Supplementary Note: Single-residue replacements in a computed minibinder for a lytic transglycosylase

A single phenylalanine, set in a loop between helices and flanked by nonpolar and charged surface, was the most distinctive feature of the site studied here. It belongs to the catalytic lytic transglycosylase of Sulfuricurvum, possibly one domain of a longer protein; enzymes of this family cleave the peptidoglycan of bacterial cell walls. All structures and outcomes below were computed, not measured, so real binding may differ from what the models suggest.

Target sequence: MNKILFIIFFIPSLYSASFDPYFEEAGHHYNIPPLLLKNIVRIESNGNPNALRINDNGTKDYGLMQINSIHFRRLAQWGVNEHNIMNPKVNIYVGSWLLSEHIKEHGFNLQAVGNYHSKTQAYKEKWLRKLVAALRNGAQ

Starting minibinder, 84 residues: METEIMKQLKAFIEALEEAVETGGPVPPEYGTSPEEVKSTAVDLWNQGAEFIQNNDNPEENDEVAELIEKMMEAMKEYLKKIKQ

This is the structural model for those sequences.
């Protein structure tokens, strides 16, 4: 019984690996570790390209890297909007770009990475604990 | 037990810390500009994460993760120092 379920589970694992080229490409482009991007996707959406969150302030978080709708004004110049942001390649590239802005401003350190999620210290620290746990767990 | 990635992380951390203490550069194999040194840190971060993904020993994985965190802190201090 468990071996049959394990075989079925293996098929979804193959689909999960299908985003790896986007992590590699975006990571190379923005000089960010590809596995850092993959770990962020895991803690933000658990790999669900259709993840959608409606925040208390009326903004929305979209897709694999949970891109907040406040960025659409800037993204509009590249034709990115609420209708195409959930495309896995678009989402990963936009999220990597946003992360790269934090890293460029504050350097390659955990505080800069945590600013991707929140500048509010308490929310940032909670998120960073999830990120470190995802790194330590490896294959979640 | 000390793996190759642990040795590489420790050596890079030590080089960053020495550069902060002395005001001198890191050894050129780690980069000759702040962007190249960042690229070294990015590569080691990813190699450490790959090690953890492929390794079943939780004590080794905890040590590699701790070294990655230490490297991130050392990078912060290094970048702060060279901006002065």
């Amino acid at each position: 019984m468990n071996k049959i379920l394990f075989i079925i589970f293996f098929i979804p694992s193959l689909y999960s690996a299908s985003f790896d080229p986007y992590f590699e490409e975006a990571g190379h482009h923005y000089n960010i570790p590809p596995l850092l991007l993959k770990n962020i996707v895991r803690i933000e959406s658990n790999g669900n390209p259709n993840a959608l969150r409606i925040n208390d302030n009326g903004t929305k978080d979209y897709g694999l890297m949970q891109i907040n709708s406040i960025h659409f004004r800037r993204l509009a110049q590249w034709g990115v909007n609420e209708h195409n942001i959930m495309n896995p390649k678009v989402n990963i590239y936009v999220g990597s770009w946003l992360l790269s802005e934090h890293i460029k401003e504050h350097g390659f350190n955990l505080q800069a990475v945590g600013n991707y999620h929140s500048k509010t210290q308490a929310y940032k620290e909670k998120w960073l604990r999830k990120l470190v746990a995802a790194l330590r767990n490896g294959a979640q | 037990m000390e793996t190759e990635i642990m040795k590489q992380l420790k050596a890079f951390i030590e080089a960053l810390e020495e550069a902060v203490e002395t005001g001198g550069p890191v050894p050129p194999e780690y980069g000759t500009s702040p962007e190249e040194v960042k690229s070294t840190a990015v590569d080691l971060w990813n190699q450490g994460a790959e090690f953890i993904q492929n390794n079943d020993n939780p004590e080794e994985n905890d040590e590699v993760a701790e070294l990655i965190e230490k490297m991130m802190e050392a990078m912060k201090e290094y970048l702060k120092k060279i901006k002065q």

The phenylalanine is target residue F108. In the starting model, two binder helices covered the site. Helix 2 of the binder placed V42 and W45 against target residues N31 to L36 and F108, with N46 and A49 near target L35. Helix 3 placed M72 over target F108, N109 and L110, L79 near target G107, and the acids D62 and E69 beside target R136. Each trial below was compared with the baseline, meaning the best design up to that point.

Trial 1. The replacement was V to K at position 42, in the middle of binder helix 2. It was predicted to bind far worse, and the baseline was unchanged. V42 had rested against target N31, I32, P33 and F108, a largely nonpolar patch. With K42 the model gave no interface reliable enough to read. A likely reason is that a charged side chain was poorly suited to such greasy surroundings.

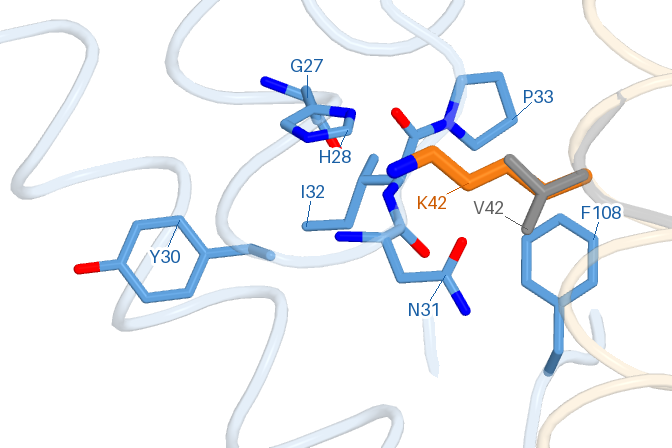
V to K at position 42, laid onto the earlier pose, with the old side chain gray, the new one orange and target residues including N31, I32, P33 and F108 blue. Throughout, dashed lines are the polar contacts of just the one model drawn; a bond that most other predictions lack is treated as absent in the text.

Trial 2. The same position was tested with V to M at position 42. This replacement was expected to reduce affinity, though less severely than lysine had, and the baseline stood. M42 still touched target N31, P33 and F108 and reached I103, but contact with I32 was gone. Elsewhere, binder S39 lost its hydrogen bond to target N31 and binder N46 its contact with P34, while A65 gained L135. The longer side chain, though nonpolar, perhaps fitted less well than compact valine.

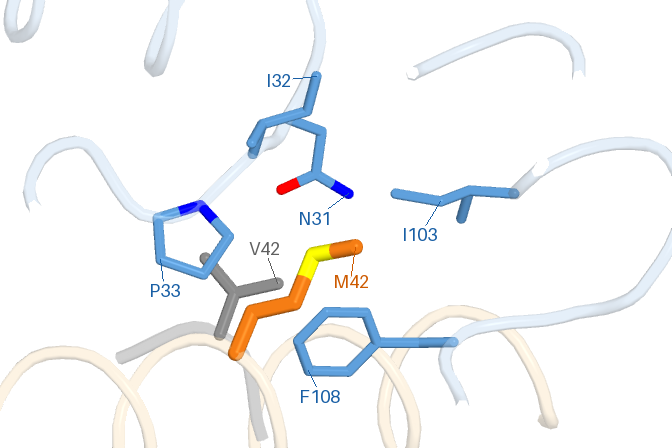
V to M at position 42, with target residues N31, I32, P33, I103 and F108.

Trial 3. The replacement was D to P at position 62, on binder helix 3. The calculation strongly disfavored it, and the baseline was kept. D62 had formed a salt bridge with target R136, and its backbone had also hydrogen-bonded to that arginine. No dependable interface was modelled for P62. Proline carries no charge, so loss of the salt bridge probably contributed.

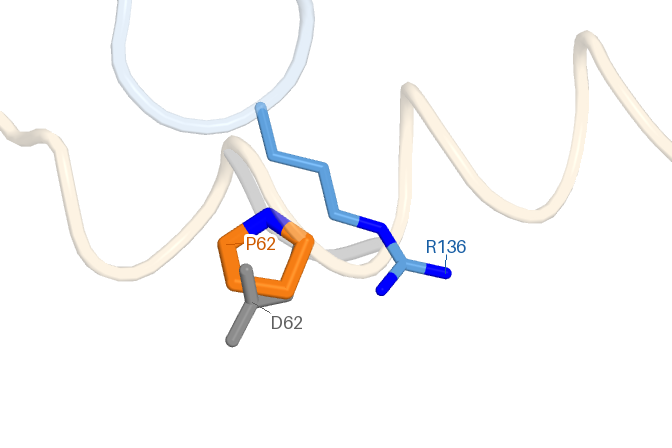
D to P at position 62, with target residue R136.

Trial 4. The replacement was N to W at position 46, on binder helix 2. It was a much poorer predicted binder, leaving the baseline as it was. N46 had lain against target P33, P34 and L35, and its side chain had hydrogen-bonded to the backbone of L35. The model with W46 offered no trustworthy contacts. Tryptophan is far bulkier and lacks asparagine's amide group, and either difference might account for the result.

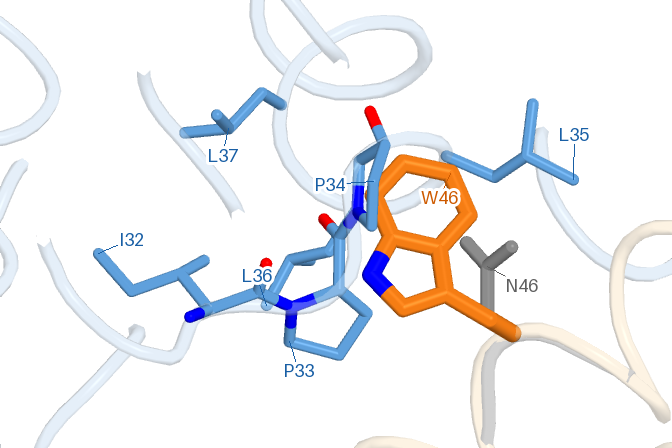
N to W at position 46, laid onto the earlier pose, with target residues including P33, P34 and L35.

Trial 5. The replacement was A to V at position 49, one helical turn beyond W45 on binder helix 2. It underperformed the baseline badly in silico and was not carried forward. A49 had made a small contact with target L35. For V49 the modelled interface was too uncertain to interpret, so the contacts did not show why so modest an increase in size should cost so much.

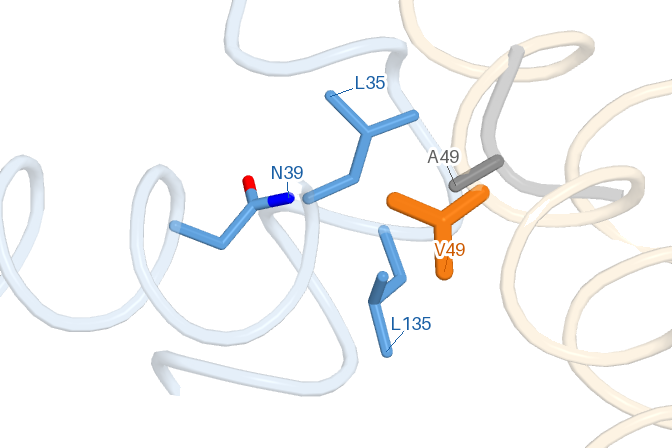
A to V at position 49, with target residues L35, N39 and L135.

Trial 6. Position 62 was revisited with D to H. This replacement was predicted to bind far worse, and the baseline remained in place. As before, the residue being replaced was the aspartate paired with target R136 through a salt bridge and a backbone hydrogen bond. H62 yielded no reliable interface. Histidine has no negative charge to offer an arginine, which is consistent with the poor result for proline.

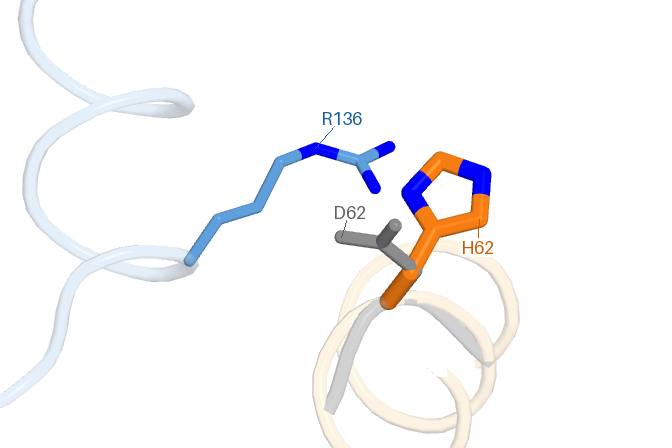
D to H at position 62, laid onto the earlier pose, with target residue R136.

Trial 7. Position 49 was tested again, this time with A to Y. The calculation scarcely distinguished it from the baseline, which was retained. Y49 left target L35 and lay against L135 instead. Binder Q53 gained contact with L135, and its side chain hydrogen-bonded to the backbone of A134 and L135. Against this, binder K38, A41 and V42 all lost contact with F108. These gains and losses may have offset one another. Since the large tyrosine was tolerated, bulk alone could not explain the valine result.

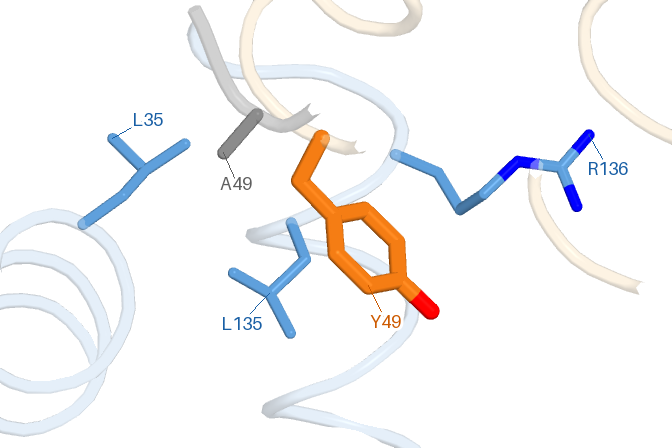
A to Y at position 49, with target residues L35, L135 and R136.

Trial 8. The replacement was N to Q at position 46. It outperformed the baseline in silico by a clear margin and became the new baseline. Q46 kept its contacts with target P34 and L35, and its side chain still hydrogen-bonded to the backbone of L35, although contact with P33 was lost. Glutamine retains the amide group in a slightly longer side chain, which may have suited this spot better, but the contacts alone did not account for the gain.

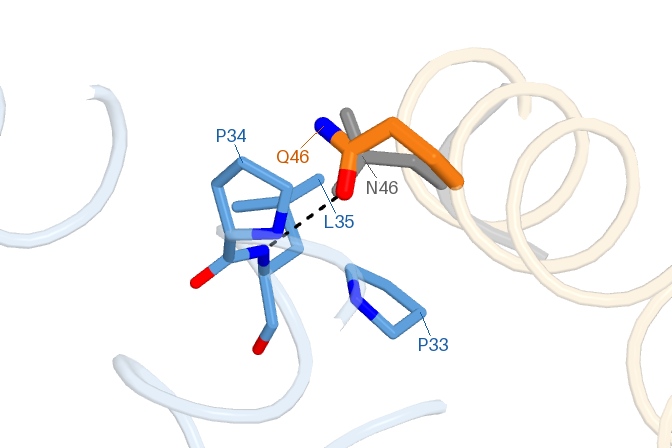
N to Q at position 46, with target residues P33, P34 and L35.

Trial 9. The replacement was L to R at position 79, toward the end of binder helix 3. It was expected to enhance affinity and was carried forward, joining Q46 in the baseline. L79 had touched only target G107. R79 lay against H106 and G107, and its side chain hydrogen-bonded to the backbone of K104, E105 and H106. Arginine can form such polar contacts and leucine cannot, a probable source of the improvement.

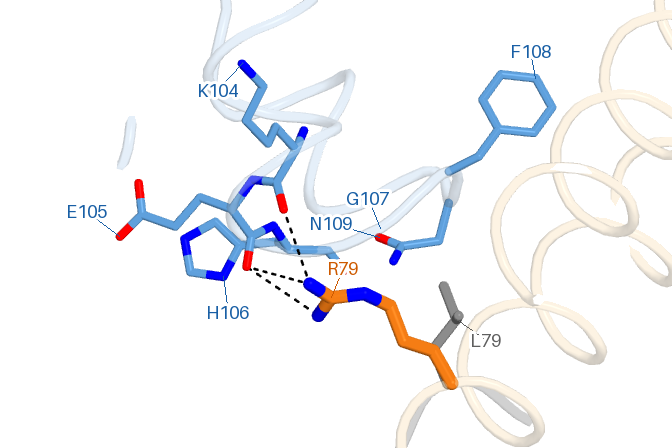
L to R at position 79, with target residues including K104, E105, H106 and G107.

Trial 10. The replacement was Q to F at position 53, near the end of the helix 2 contact surface. It was a far poorer predicted binder, and the baseline did not change. In the baseline, Q53 sat at the margin of the interface, only loosely near target L35, K38, G138 and A139. The F53 model gave no interface that could be trusted. Exchanging a polar side chain for a large aromatic one may have been unsuitable here, but such slight starting contacts did not explain so large a loss.

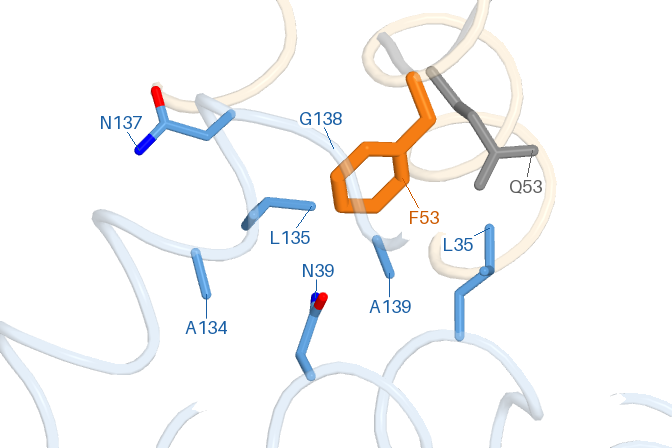
Q to F at position 53, laid onto the earlier pose, with target residues including L35, G138 and A139.

Trial 11. The replacement was K to L at position 38, on binder helix 2. Its predicted binding was about equal to that of the baseline, which was kept. K38 had rested against target F108, and L38 did the same. Binder R79 lost its hydrogen bond to the backbone of H106, without a visible net penalty. The positive charge at position 38 therefore seemed unimportant, presumably because either side chain could cover the phenylalanine.

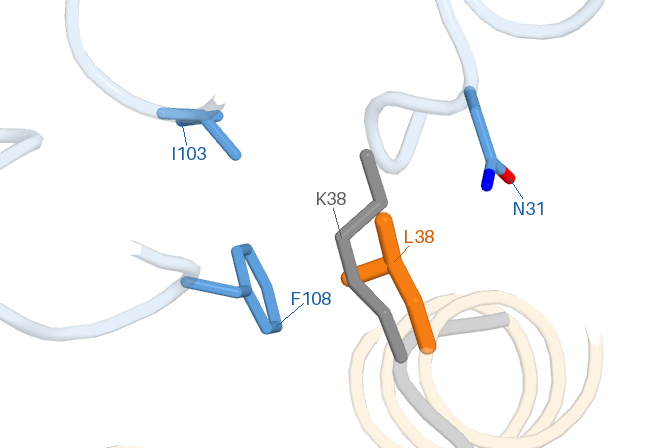
K to L at position 38, with target residues N31, I103 and F108.

Trial 12. The replacement was M to F at position 75, on binder helix 3. The calculation disfavored it heavily, so the baseline was unaltered. M75 had made only marginal contact with target F108, and no reliable interface was obtained with F75. Both side chains are nonpolar, so polarity was not the issue. The bulky aromatic ring may have been hard to accommodate, but the contacts left the cause open.

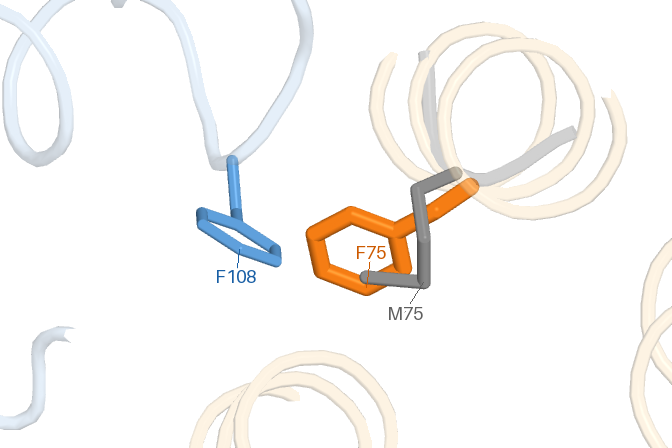
M to F at position 75, laid onto the earlier pose, with target residue F108.

Trial 13. The replacement was A to T at position 49. It was predicted to bind worse than the baseline and was set aside. T49 touched target L35 and also L135, and binder Q53 gained L35 and G138. Binder W45, however, lost L35 and L135 while gaining L110. The disturbed tryptophan contacts may have outweighed the gains. Across the three replacements at this position, outcome did not follow size.

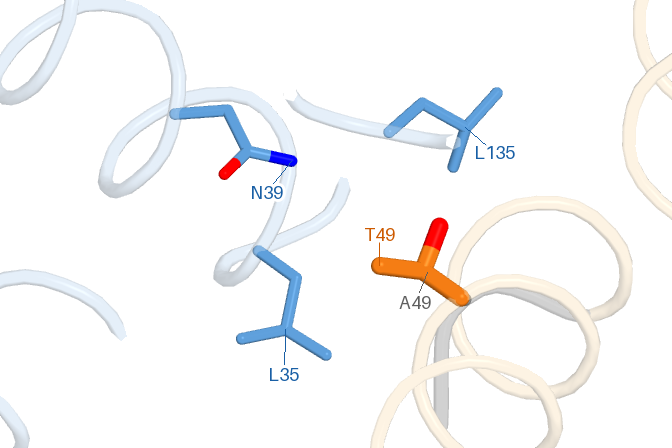
A to T at position 49, with target residues L35, N39 and L135.

Trial 14. The replacement was D to E at position 62. It came out level with the baseline, which was retained. D62 had formed a salt bridge with target R136; E62 preserved it and added further contact with the same arginine, while binder A65 lost L135. Glutamate carries the same negative charge, which probably explains why it was tolerated where proline and histidine were not.

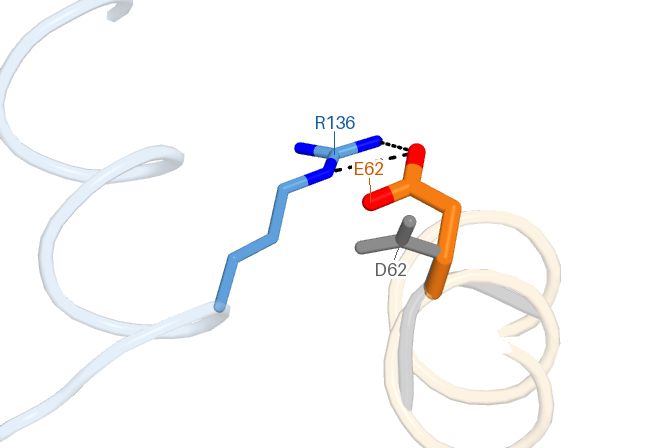
D to E at position 62, with target residue R136.

Trial 15. The replacement was M to F at position 72, on binder helix 3. It was expected to reduce affinity greatly, and the baseline held. F72 touched the same target residues as M72 had: F108, N109 and L110. The visible losses lay elsewhere, in the contacts of binder A65 with L135 and E69 with V132, and in the hydrogen bond from R79 to the backbone of H106. The rigid ring may have shifted its neighbors, though these changes seemed small for so large a drop.

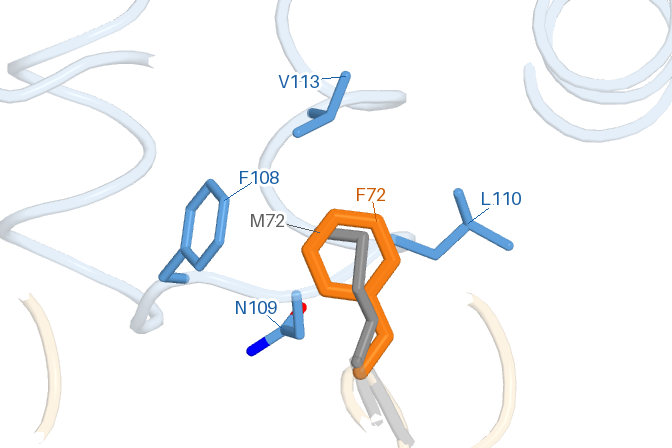
M to F at position 72, with target residues F108, N109, L110 and V113.

Trial 16. The replacement was K to A at position 76, on binder helix 3. It was neither favored nor disfavored by the calculation, and the baseline stayed in place. K76 had touched target N109, and the much smaller A76 still did. Neither the length nor the charge of lysine appeared to matter here.

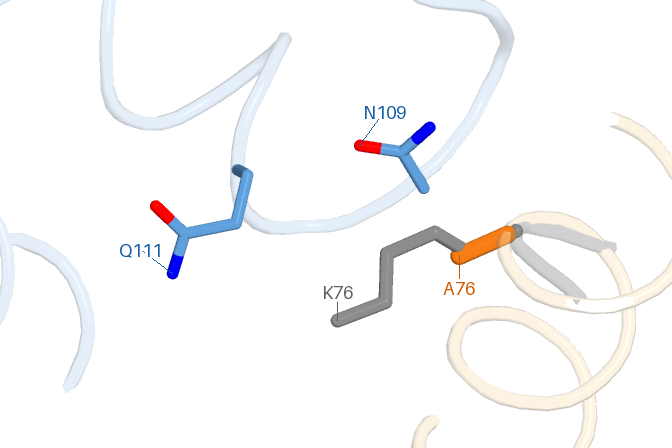
K to A at position 76, with target residues N109 and Q111.

The best design overall was the starting sequence carrying N to Q at position 46 and L to R at position 79. It was predicted to bind far better than the start, with a confidently modelled interface.

Final sequence: METEIMKQLKAFIEALEEAVETGGPVPPEYGTSPEEVKSTAVDLWQQGAEFIQNNDNPEENDEVAELIEKMMEAMKEYRKKIKQ

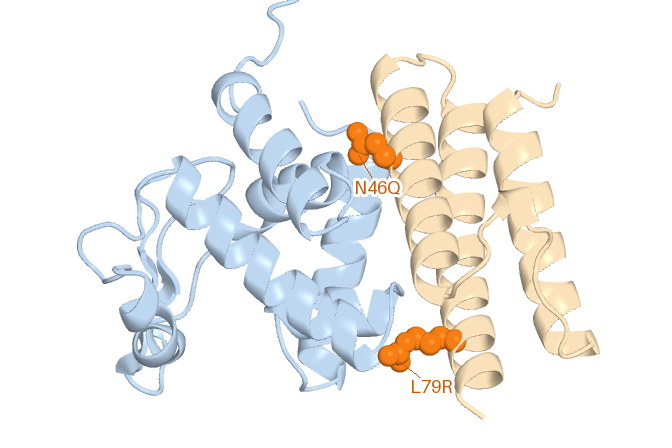
The whole final complex, with the target pale blue, the binder pale orange and the side chains that differ from the start shown as orange spheres.

Taken together, the predictions favored a binder that covered target F108 with nonpolar side chains and met the polar groups around it. At position 42, compact valine was preferred; lysine was to be avoided, and methionine was a lesser compromise. At position 72, methionine was preferred to phenylalanine, and at position 75 phenylalanine was likewise disfavored. Position 62 called for an acid, aspartate or glutamate, to pair with target R136. Position 46 favored an amide side chain reaching the backbone of L35, with glutamine ahead of asparagine and tryptophan unsuitable. Position 79 favored arginine, which could engage the backbone of K104, E105 and H106. Position 49 was best left as alanine: tyrosine was tolerated, but valine and threonine were not, for reasons the contacts did not settle. Phenylalanine at position 53 was also to be avoided, again without a clear cause. Positions 38 and 76 appeared permissive, at least toward leucine and alanine respectively.